Mutating a minibinder against a Phycisphaerae PEP-CTERM protein

The target is a PEP-CTERM protein-sorting domain-containing protein from Phycisphaerae.

Target sequence: MKTIALAAVAGLATVASAGADFSLTLVPSAMTVDVSGGAATITIDVIGDSSFGTHMLGGAFTLGSSNALVTDMAWSPASWSSFNTDDGYAGNGNYNQVIFGQLVIPGVPPFDVPAAGSDLGSSIGSFTVTFDGGSGIVDFGLTAGSPFTLEAIDVNTGGTFQSADGSLSLNGASVNVIPAPSAMALLGLGGLVAGRRRR

Starting binder, the initial reference: SEEEREELKALFKEVRKKAKELRKARKGGKPTKKSVVKAIMFFQRALRIFAAAGVDDDEELREMRDELLEYYEEVLEVLEEFQ

Co-folded model of the target and the binder:
């Protein structure tokens, strides 16, 4: 069950972006993942925001955890992103650079169109992340991308802003992977299991 | 202004350099998708800068913007080959 109850996203918006001109924020669909029944999968949304403008135009970033508990990852950009690069999963919970964007250029036909669907504070896309093989905390971190991490536009003025021209906050996330109530889990590991049933 | 004009000309020099590099990559082999998308991001920014400066009343700068737009459209076509 996803507690989008928006408290995790909407209620923390004033904290997440308060001190930075631009931000990327990871929002997992669950903070605890039970692999007792085998491999389990969640999504991690990537939220792009800025104190400048009204809409996101594009950018780039890399995501990593360097943790063997992550056995697969896949990127799905938001539907507003019309050009994309996906350099793919790199193993051990590390993902190579993704590039995303839309073809909006104010004042230049035929690209002087609305930046539809990329309101600031909305999803840039999501990772599908698969866990297996043990228990522990997986810390996911973001790294700034090349040539720039984020660019925003004010659709009312046509002005654009890049994260390279301001401050950038990269807000990662942690996921707790918990073990099975199997025979192996019972071999004196009784203190470890507070966990949920899996599949 | 004259300072703004010189800045736009310098930017356009970099635009031509990038376009030439991509055209060479296409002749010597296929450019990578990553390099094509990075070029798109660069040409987009250059176009946005030219548009914000308002170059319609300057024939030389307008011609530069139009040439830049040709490069942008060309690299978008190349990207379609990867998708």
């Amino acid at each position: 069950m996803k507690t989008i109850a928006l408290a995790a996203v909407a209620g923390l918006a004033t904290v997440a972006s308060a001190g930075a001109d631009f931000s990327l924020t990871l929002v997992p669909s669950a903070m605890t993942v039970d692999v007792s029944g085998g491999a389990a999968t969640i999504t991690i949304d990537v939220i792009g925001d800025s104190s400048f403008g009204t809409h996101m135009l594009g950018g780039a970033f890399t995501l990593g955890s360097s943790n063997a508990l992550v056995t697969d990852m896949a990127w799905s950009p938001a539907s507003w992103s019309s050009f994309n690069t996906d350099d793919g999963y790199a193993g051990n919970g590390n993902y190579n650079q993704v590039i995303f964007g839309q073809l909006v250029i104010p004042g230049v036909p035929p690209f002087d169109v609305p930046a539809a669907g990329s309101d600031l504070g909305s999803s840039i896309g999501s990772f599908t992340v698969t866990f297996d093989g043990g228990s522990g905390i997986v810390d996911f971190g973001l790294t700034a991308g090349s040539p720039f991490t984020l660019e925003a536009i004010d659709v009312n003025t046509g002005g654009t802003f890049q994260s390279a021209d301001g401050s950038l906050s990269l807000n990662g996330a942690s996921v707790n992977v918990i073990p099975a109530p199997s025979a192996m889990a019972l071999l004196g590991l009784g203190g470890l299991v507070a966990g949920r049933r899996r599949r | 202004s004259e300072e703004e004009r010189e800045e736009l000309k310098a930017l356009f020099k970099e635009v031509r350099k990038k376009a030439k590099e991509l055209r060479k990559a296409r002749k010597g082999g296929k450019p990578t998708k990553k390099s094509v998308v990075k070029a798109i991001m660069f040409f987009q920014r250059a176009l946005r800068i030219f548009a914000a400066a308002g170059v319609d009343d300057d024939e030389e700068l307008r011609e530069m913007r139009d040439e830049l737009l040709e490069y942008y459209e060309e690299v978008l076509e190349v990207l379609e080959e990867f998708q």

Every structure and every effect on binding described here is predicted by computation, not measured.

The first mutant carries M41V and L76F. Binder M41, on helix 2, lies against target G59, F83, I99, P147 and F148, while L76, on helix 3, meets target L103 and F111. The mutant ranks far worse and has no reliable pose. Short, branched valine may lack methionine's reach, or phenylalanine may crowd its neighbours.

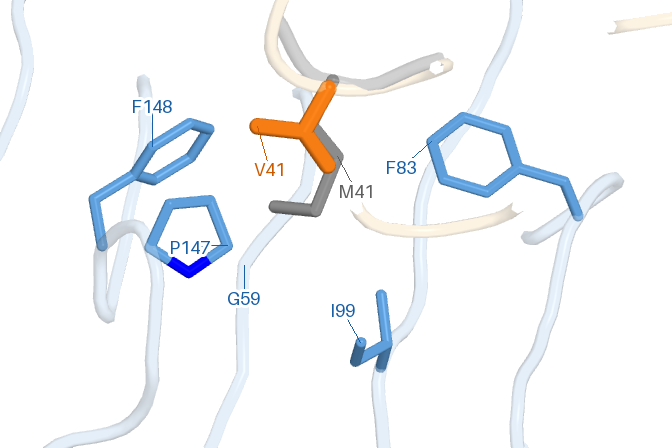
M41V laid onto the reference pose, with the old side chain gray, the new one orange, and target G59, F83, I99, P147 and F148 blue. Here and below, any dashes link polar atoms that lie close in one sampled model; the description keeps to bonds found in a majority of the models.

Next come V37A, L47E, L69R and L76F. Binder V37 touches target F83, T85 and I99, and the leucines cover target L103, I105, V108 and F111. The predicted loss is large, and the pose uncertain. Putting charges against a nonpolar loop is a plausible cause.

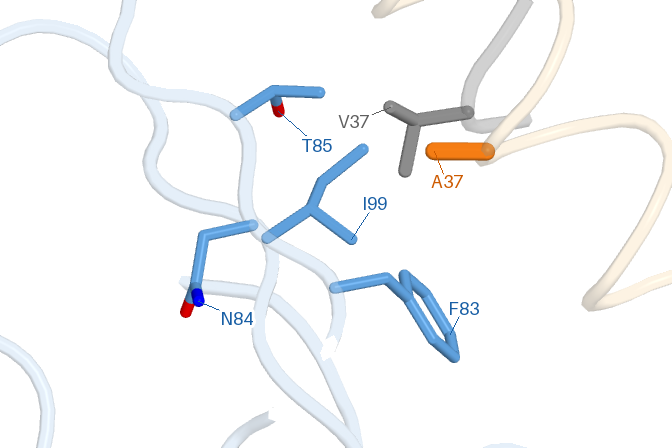
V37A beside target F83, N84, T85 and I99.

M41R and Q44S replace helix 2 residues that both contact target F83. The modelled interface deteriorates sharply, leaving no dependable placement. Arginine's charge probably suits methionine's hydrophobic site poorly, though the shorter serine may contribute.

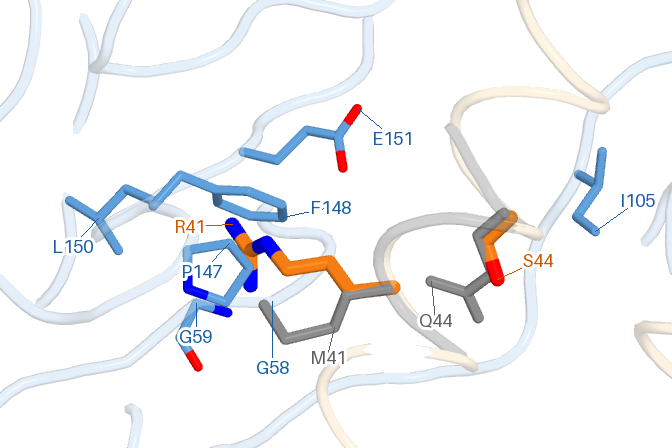
M41R and Q44S on the reference pose, near target G59, I105, F148 and E151.

Another mutant combines E7A, K38E, R48L and V75A. Binder E7 and V75 make no lasting contact, and K38 rests on target S146 and P147. R48 forms a salt bridge with target E151, hydrogen-bonds to the V104 backbone and touches I105 and T160. The mutant ranks worse, without a trustworthy pose. Lost polar contacts or the charge reversal at 38 could be responsible.

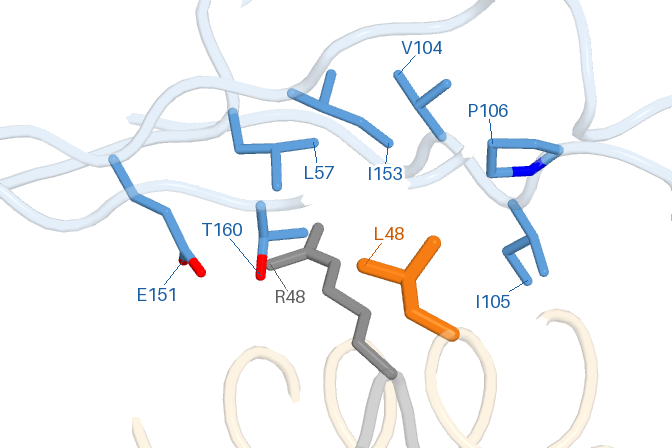
R48L among target V104, I105, E151 and T160.

K34L, M41I, R48S and Q83V alter the binder's salt bridges to target D87 and E151, its methionine against target F148, and its free final residue. A large predicted loss follows, with no clear binding mode. Removing the charge pairs while reshaping position 41 may take away too much support.

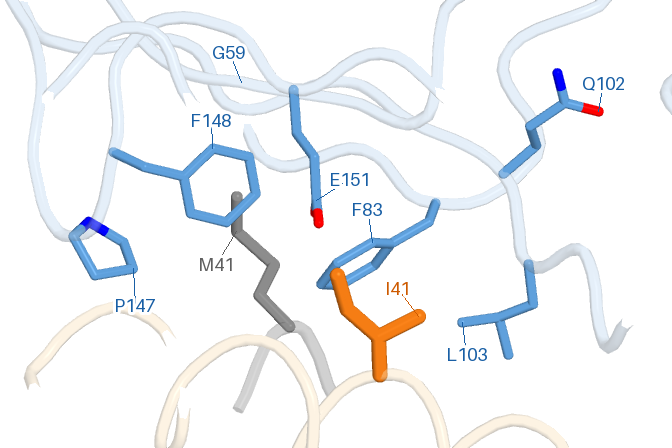
M41I near target G59, F83, P147 and F148.

I40F, L47Y and L79Y introduce aromatic rings where binder I40 and L79 meet target F83 and L47 meets target I105. This mutant ranks far worse and cannot be placed reliably. The combined bulk may not fit, but no single ring can be blamed.

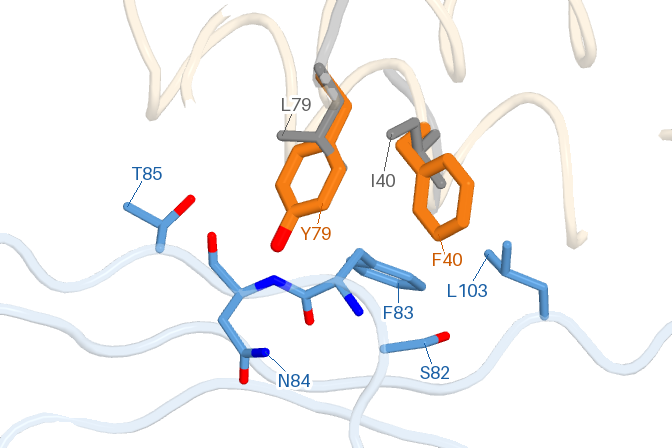
L79Y and I40F on the reference pose, beside target F83, N84 and L103.

V37S and R45M both lie on helix 2. Binder V37 sits on target F83, T85 and I99, while R45 touches target Q162 and pairs with D165. The modelled interface improves, and this mutant becomes the reference. S37 keeps valine's neighbours and adds a hydrogen bond to target T85, while M45 contacts target F148 and Q162. Binder R48 also gains a hydrogen bond to the target Q102 backbone. Either the new polar bonds or methionine's contact with an aromatic ring could explain the gain.

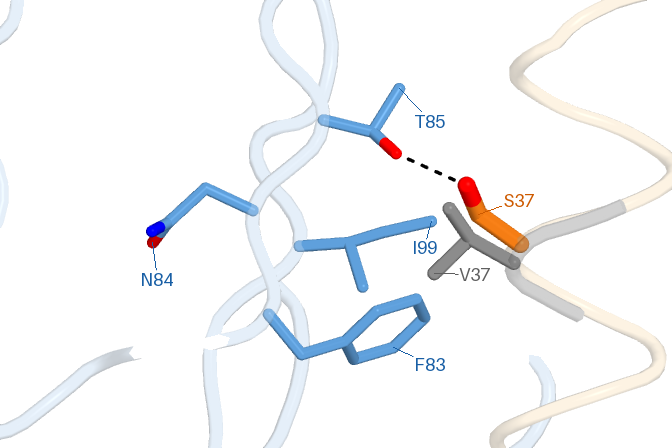
V37S with target F83, N84, T85 and I99.

E7A and R48L follow. Binder E7 has no steady partner, whereas R48 touches target L57 and T160, pairs with E151 and bonds to the Q102 and V104 backbones. The result is a large predicted loss. The pose shifts, L48 reaches only target I105 and T160, and binder S37 leaves target F83. Since A7 stays out of contact, losing arginine's polar network is the likelier cause in this background.

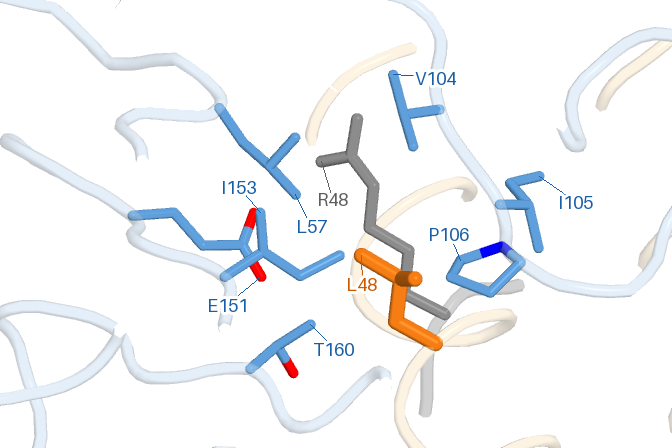
R48L near target L57, V104, I105, E151 and T160.

R48L now joins L76I and L79Y, changing that same arginine and the helix 3 leucines against target L103, F111 and F83. The mutant ranks far worse, and its pose is unresolved. The missing arginine bonds may again matter, and the helix 3 effects cannot be separated out.

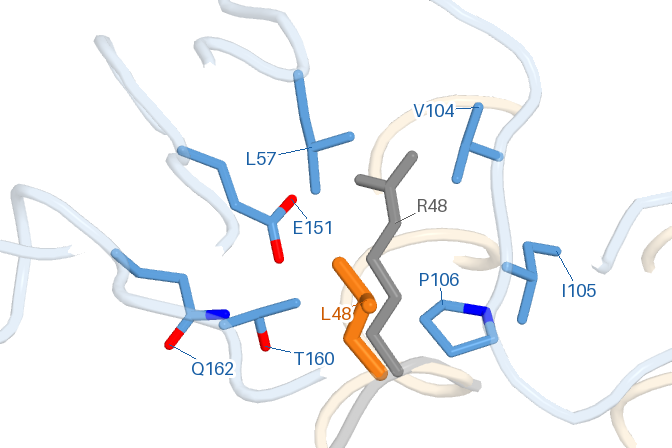
R48L on the reference pose, with target V104, I105, E151 and T160.

M41S, L69E and L79Y affect binder M41, nestled among target G59, A60, I99, P147 and F148, L69 against target V108, and L79 against target F83. The modelled interface deteriorates greatly, with no credible pose. Serine and glutamate probably substitute poorly at hydrophobic contacts.

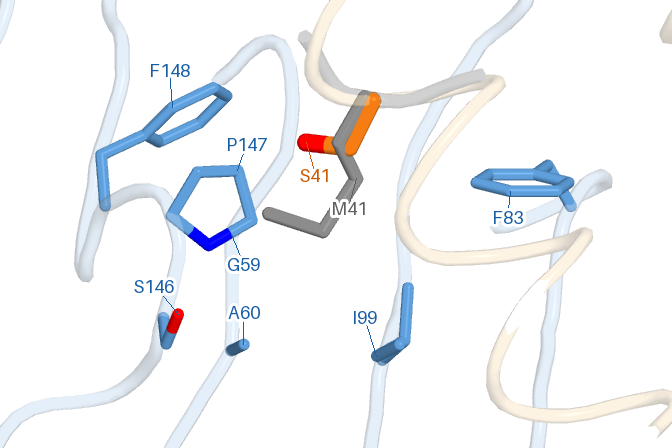
M41S on the reference pose, among target G59, A60, I99, P147 and F148.

In G28E, M41I, F42Y and L68A, only M41 is firmly engaged beforehand: binder F42 grazes target P147, and G28 and L68 lack stable contacts. The predicted loss is large and the placement doubtful. Isoleucine is still hydrophobic, so position 41 may need methionine's flexible, unbranched shape, although the other mutations could disturb the binder's fold.

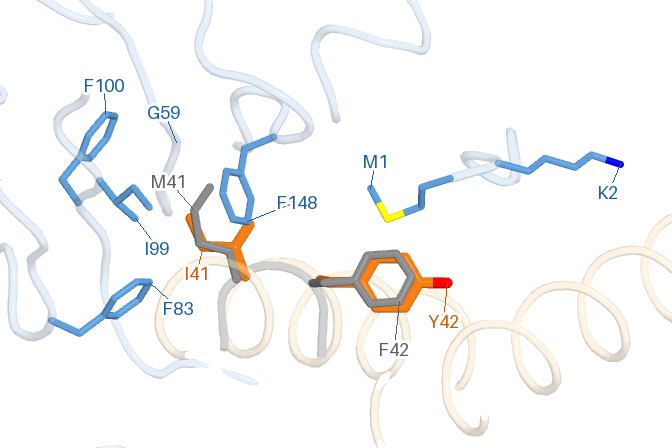
M41I and F42Y near target G59, F83, I99 and F148.

The next mutant carries E7A, S37V, Y72F and L79Y. Binder E7 is unengaged, S37 hydrogen-bonds to target T85, Y72 lies on target I105 and F111, and L79 on target F83. It ranks better and becomes the reference. Y79 retains target F83 and hydrogen-bonds to the N84 backbone. V37 covers target F83, N84, T85 and I99, F72 keeps tyrosine's partners, and A7 touches target L12. The bond from Y79 may help, though nothing isolates it. Tyrosine is evidently tolerated here, suggesting that its earlier companions drove those losses.

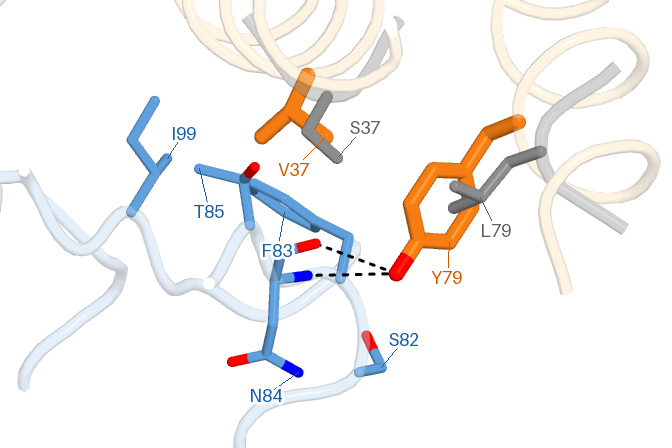
S37V and L79Y beside target F83, N84, T85 and I99.

P31L and V37A change a binder loop proline with no steady contact and the valine on target F83, N84, T85 and I99. The ranking is essentially unchanged, so the reference stays. L31 remains unengaged and A37 still reaches target F83, T85 and I99, suggesting that a smaller side chain can suffice.

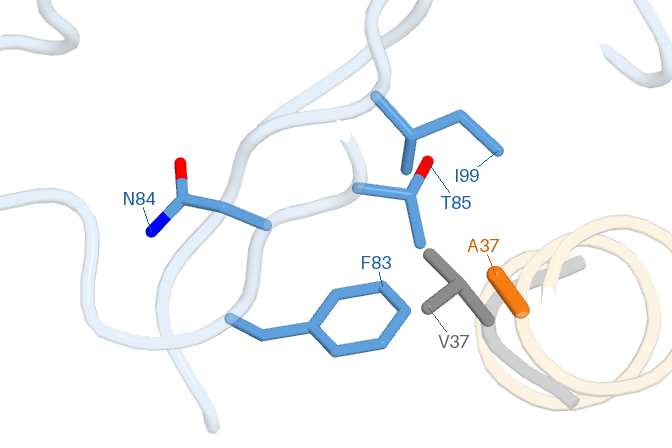
V37A against target F83, N84, T85 and I99.

I40N and R48M replace the isoleucine on target F83 and the arginine bonded to target Q102, V104 and E151. The mutant ranks far worse, with no settled pose. Polar asparagine is probably a poor partner for the phenyl ring, and methionine cannot reproduce arginine's bonds.

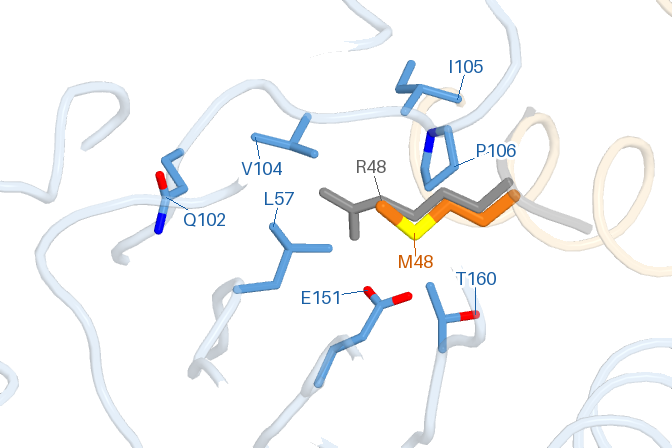
R48M near target Q102, V104, I105 and E151.

M45D, R48L and I49A cluster on helix 2. Binder M45 touches target L6, F148 and Q162, R48 holds its network around target E151, and I49 meets target V9 and A13. This is a predicted gain, and all three mutations enter the reference. D45 hydrogen-bonds to target Q162, L48 lies against target I105, I153 and T160, and A49 has no lasting contact. Binder Q44 gains target L57, and F72 gains target L103. Nonpolar packing may compensate for arginine's bonds once the neighbouring side chains shrink. The contacts do not fully explain the result, since D45 sits near the like charge of target E151.

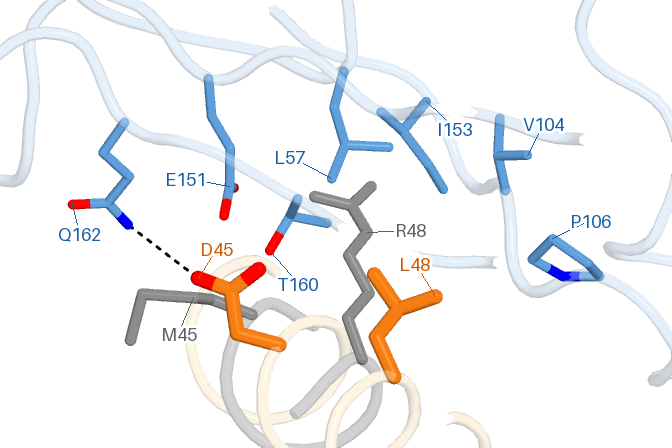
R48L and M45D with target E151, I153, T160 and Q162.

V37A, D45Q and L47V alter binder contacts with target F83, T85 and I99, with Q162, and with I105, respectively. The modelled interface deteriorates markedly, and the reference is kept. A37 retains only target I99, Q45 just brushes target E151 and Q162, and V47 still meets target I105. Because V37A was tolerated before, the lost hydrogen bond at 45 or the shorter residue at 47 may matter more.

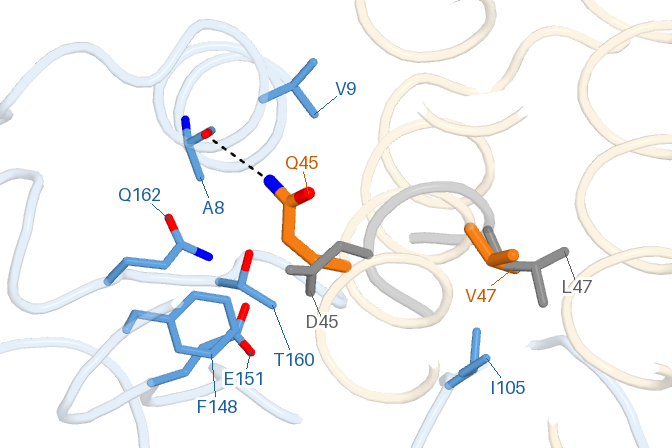
D45Q and L47V near target I105, F148, E151 and Q162.

The best design overall differs from the start by E7A, R45D, R48L, I49A, Y72F and L79Y. It ranks far better than the start, and its interface is predicted with confidence.

Final binder: SEEEREALKALFKEVRKKAKELRKARKGGKPTKKSVVKAIMFFQDALLAFAAAGVDDDEELREMRDELLEYFEEVLEVYEEFQ

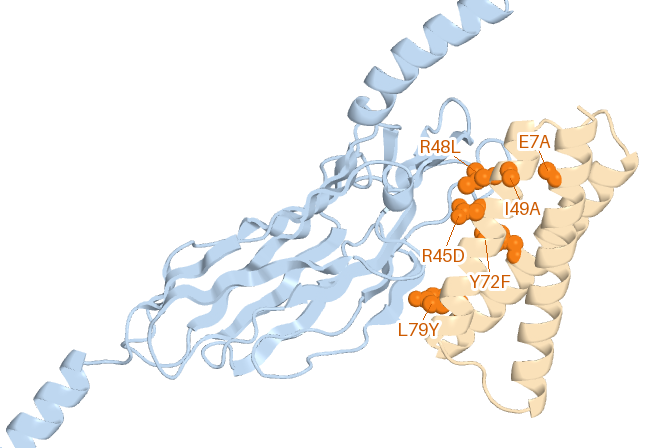
The final complex, with the target pale blue, the binder pale orange, and side chains that differ from the start as orange spheres.

The predictions favor a largely hydrophobic face on binder helices 2 and 3. Around target F83, I99 and F148, they favor methionine at 41, isoleucine at 40 and a compact residue such as valine at 37. Every mutant replacing M41 ranks far worse, though each carries other mutations too. Binder L47, L69, F72 and L76 supply nonpolar cover for the target loop bearing L103, I105, V108 and F111.

Around this face, the favored design has polar links from binder K33 and Y79 to the target N84 backbone, K34 to target D87, Q44 to the target Q102 and V104 backbones, and D45 to target Q162. Position 48 depends on its surroundings: leucine is favored alongside D45 and A49, while every other mutant lacking the arginine ranks worse than its reference. The predictions argue against charged or polar residues at 40, 41, 47 and 69, short or branched ones at 41, and aromatic rings at 40, 47 and 79 all at once.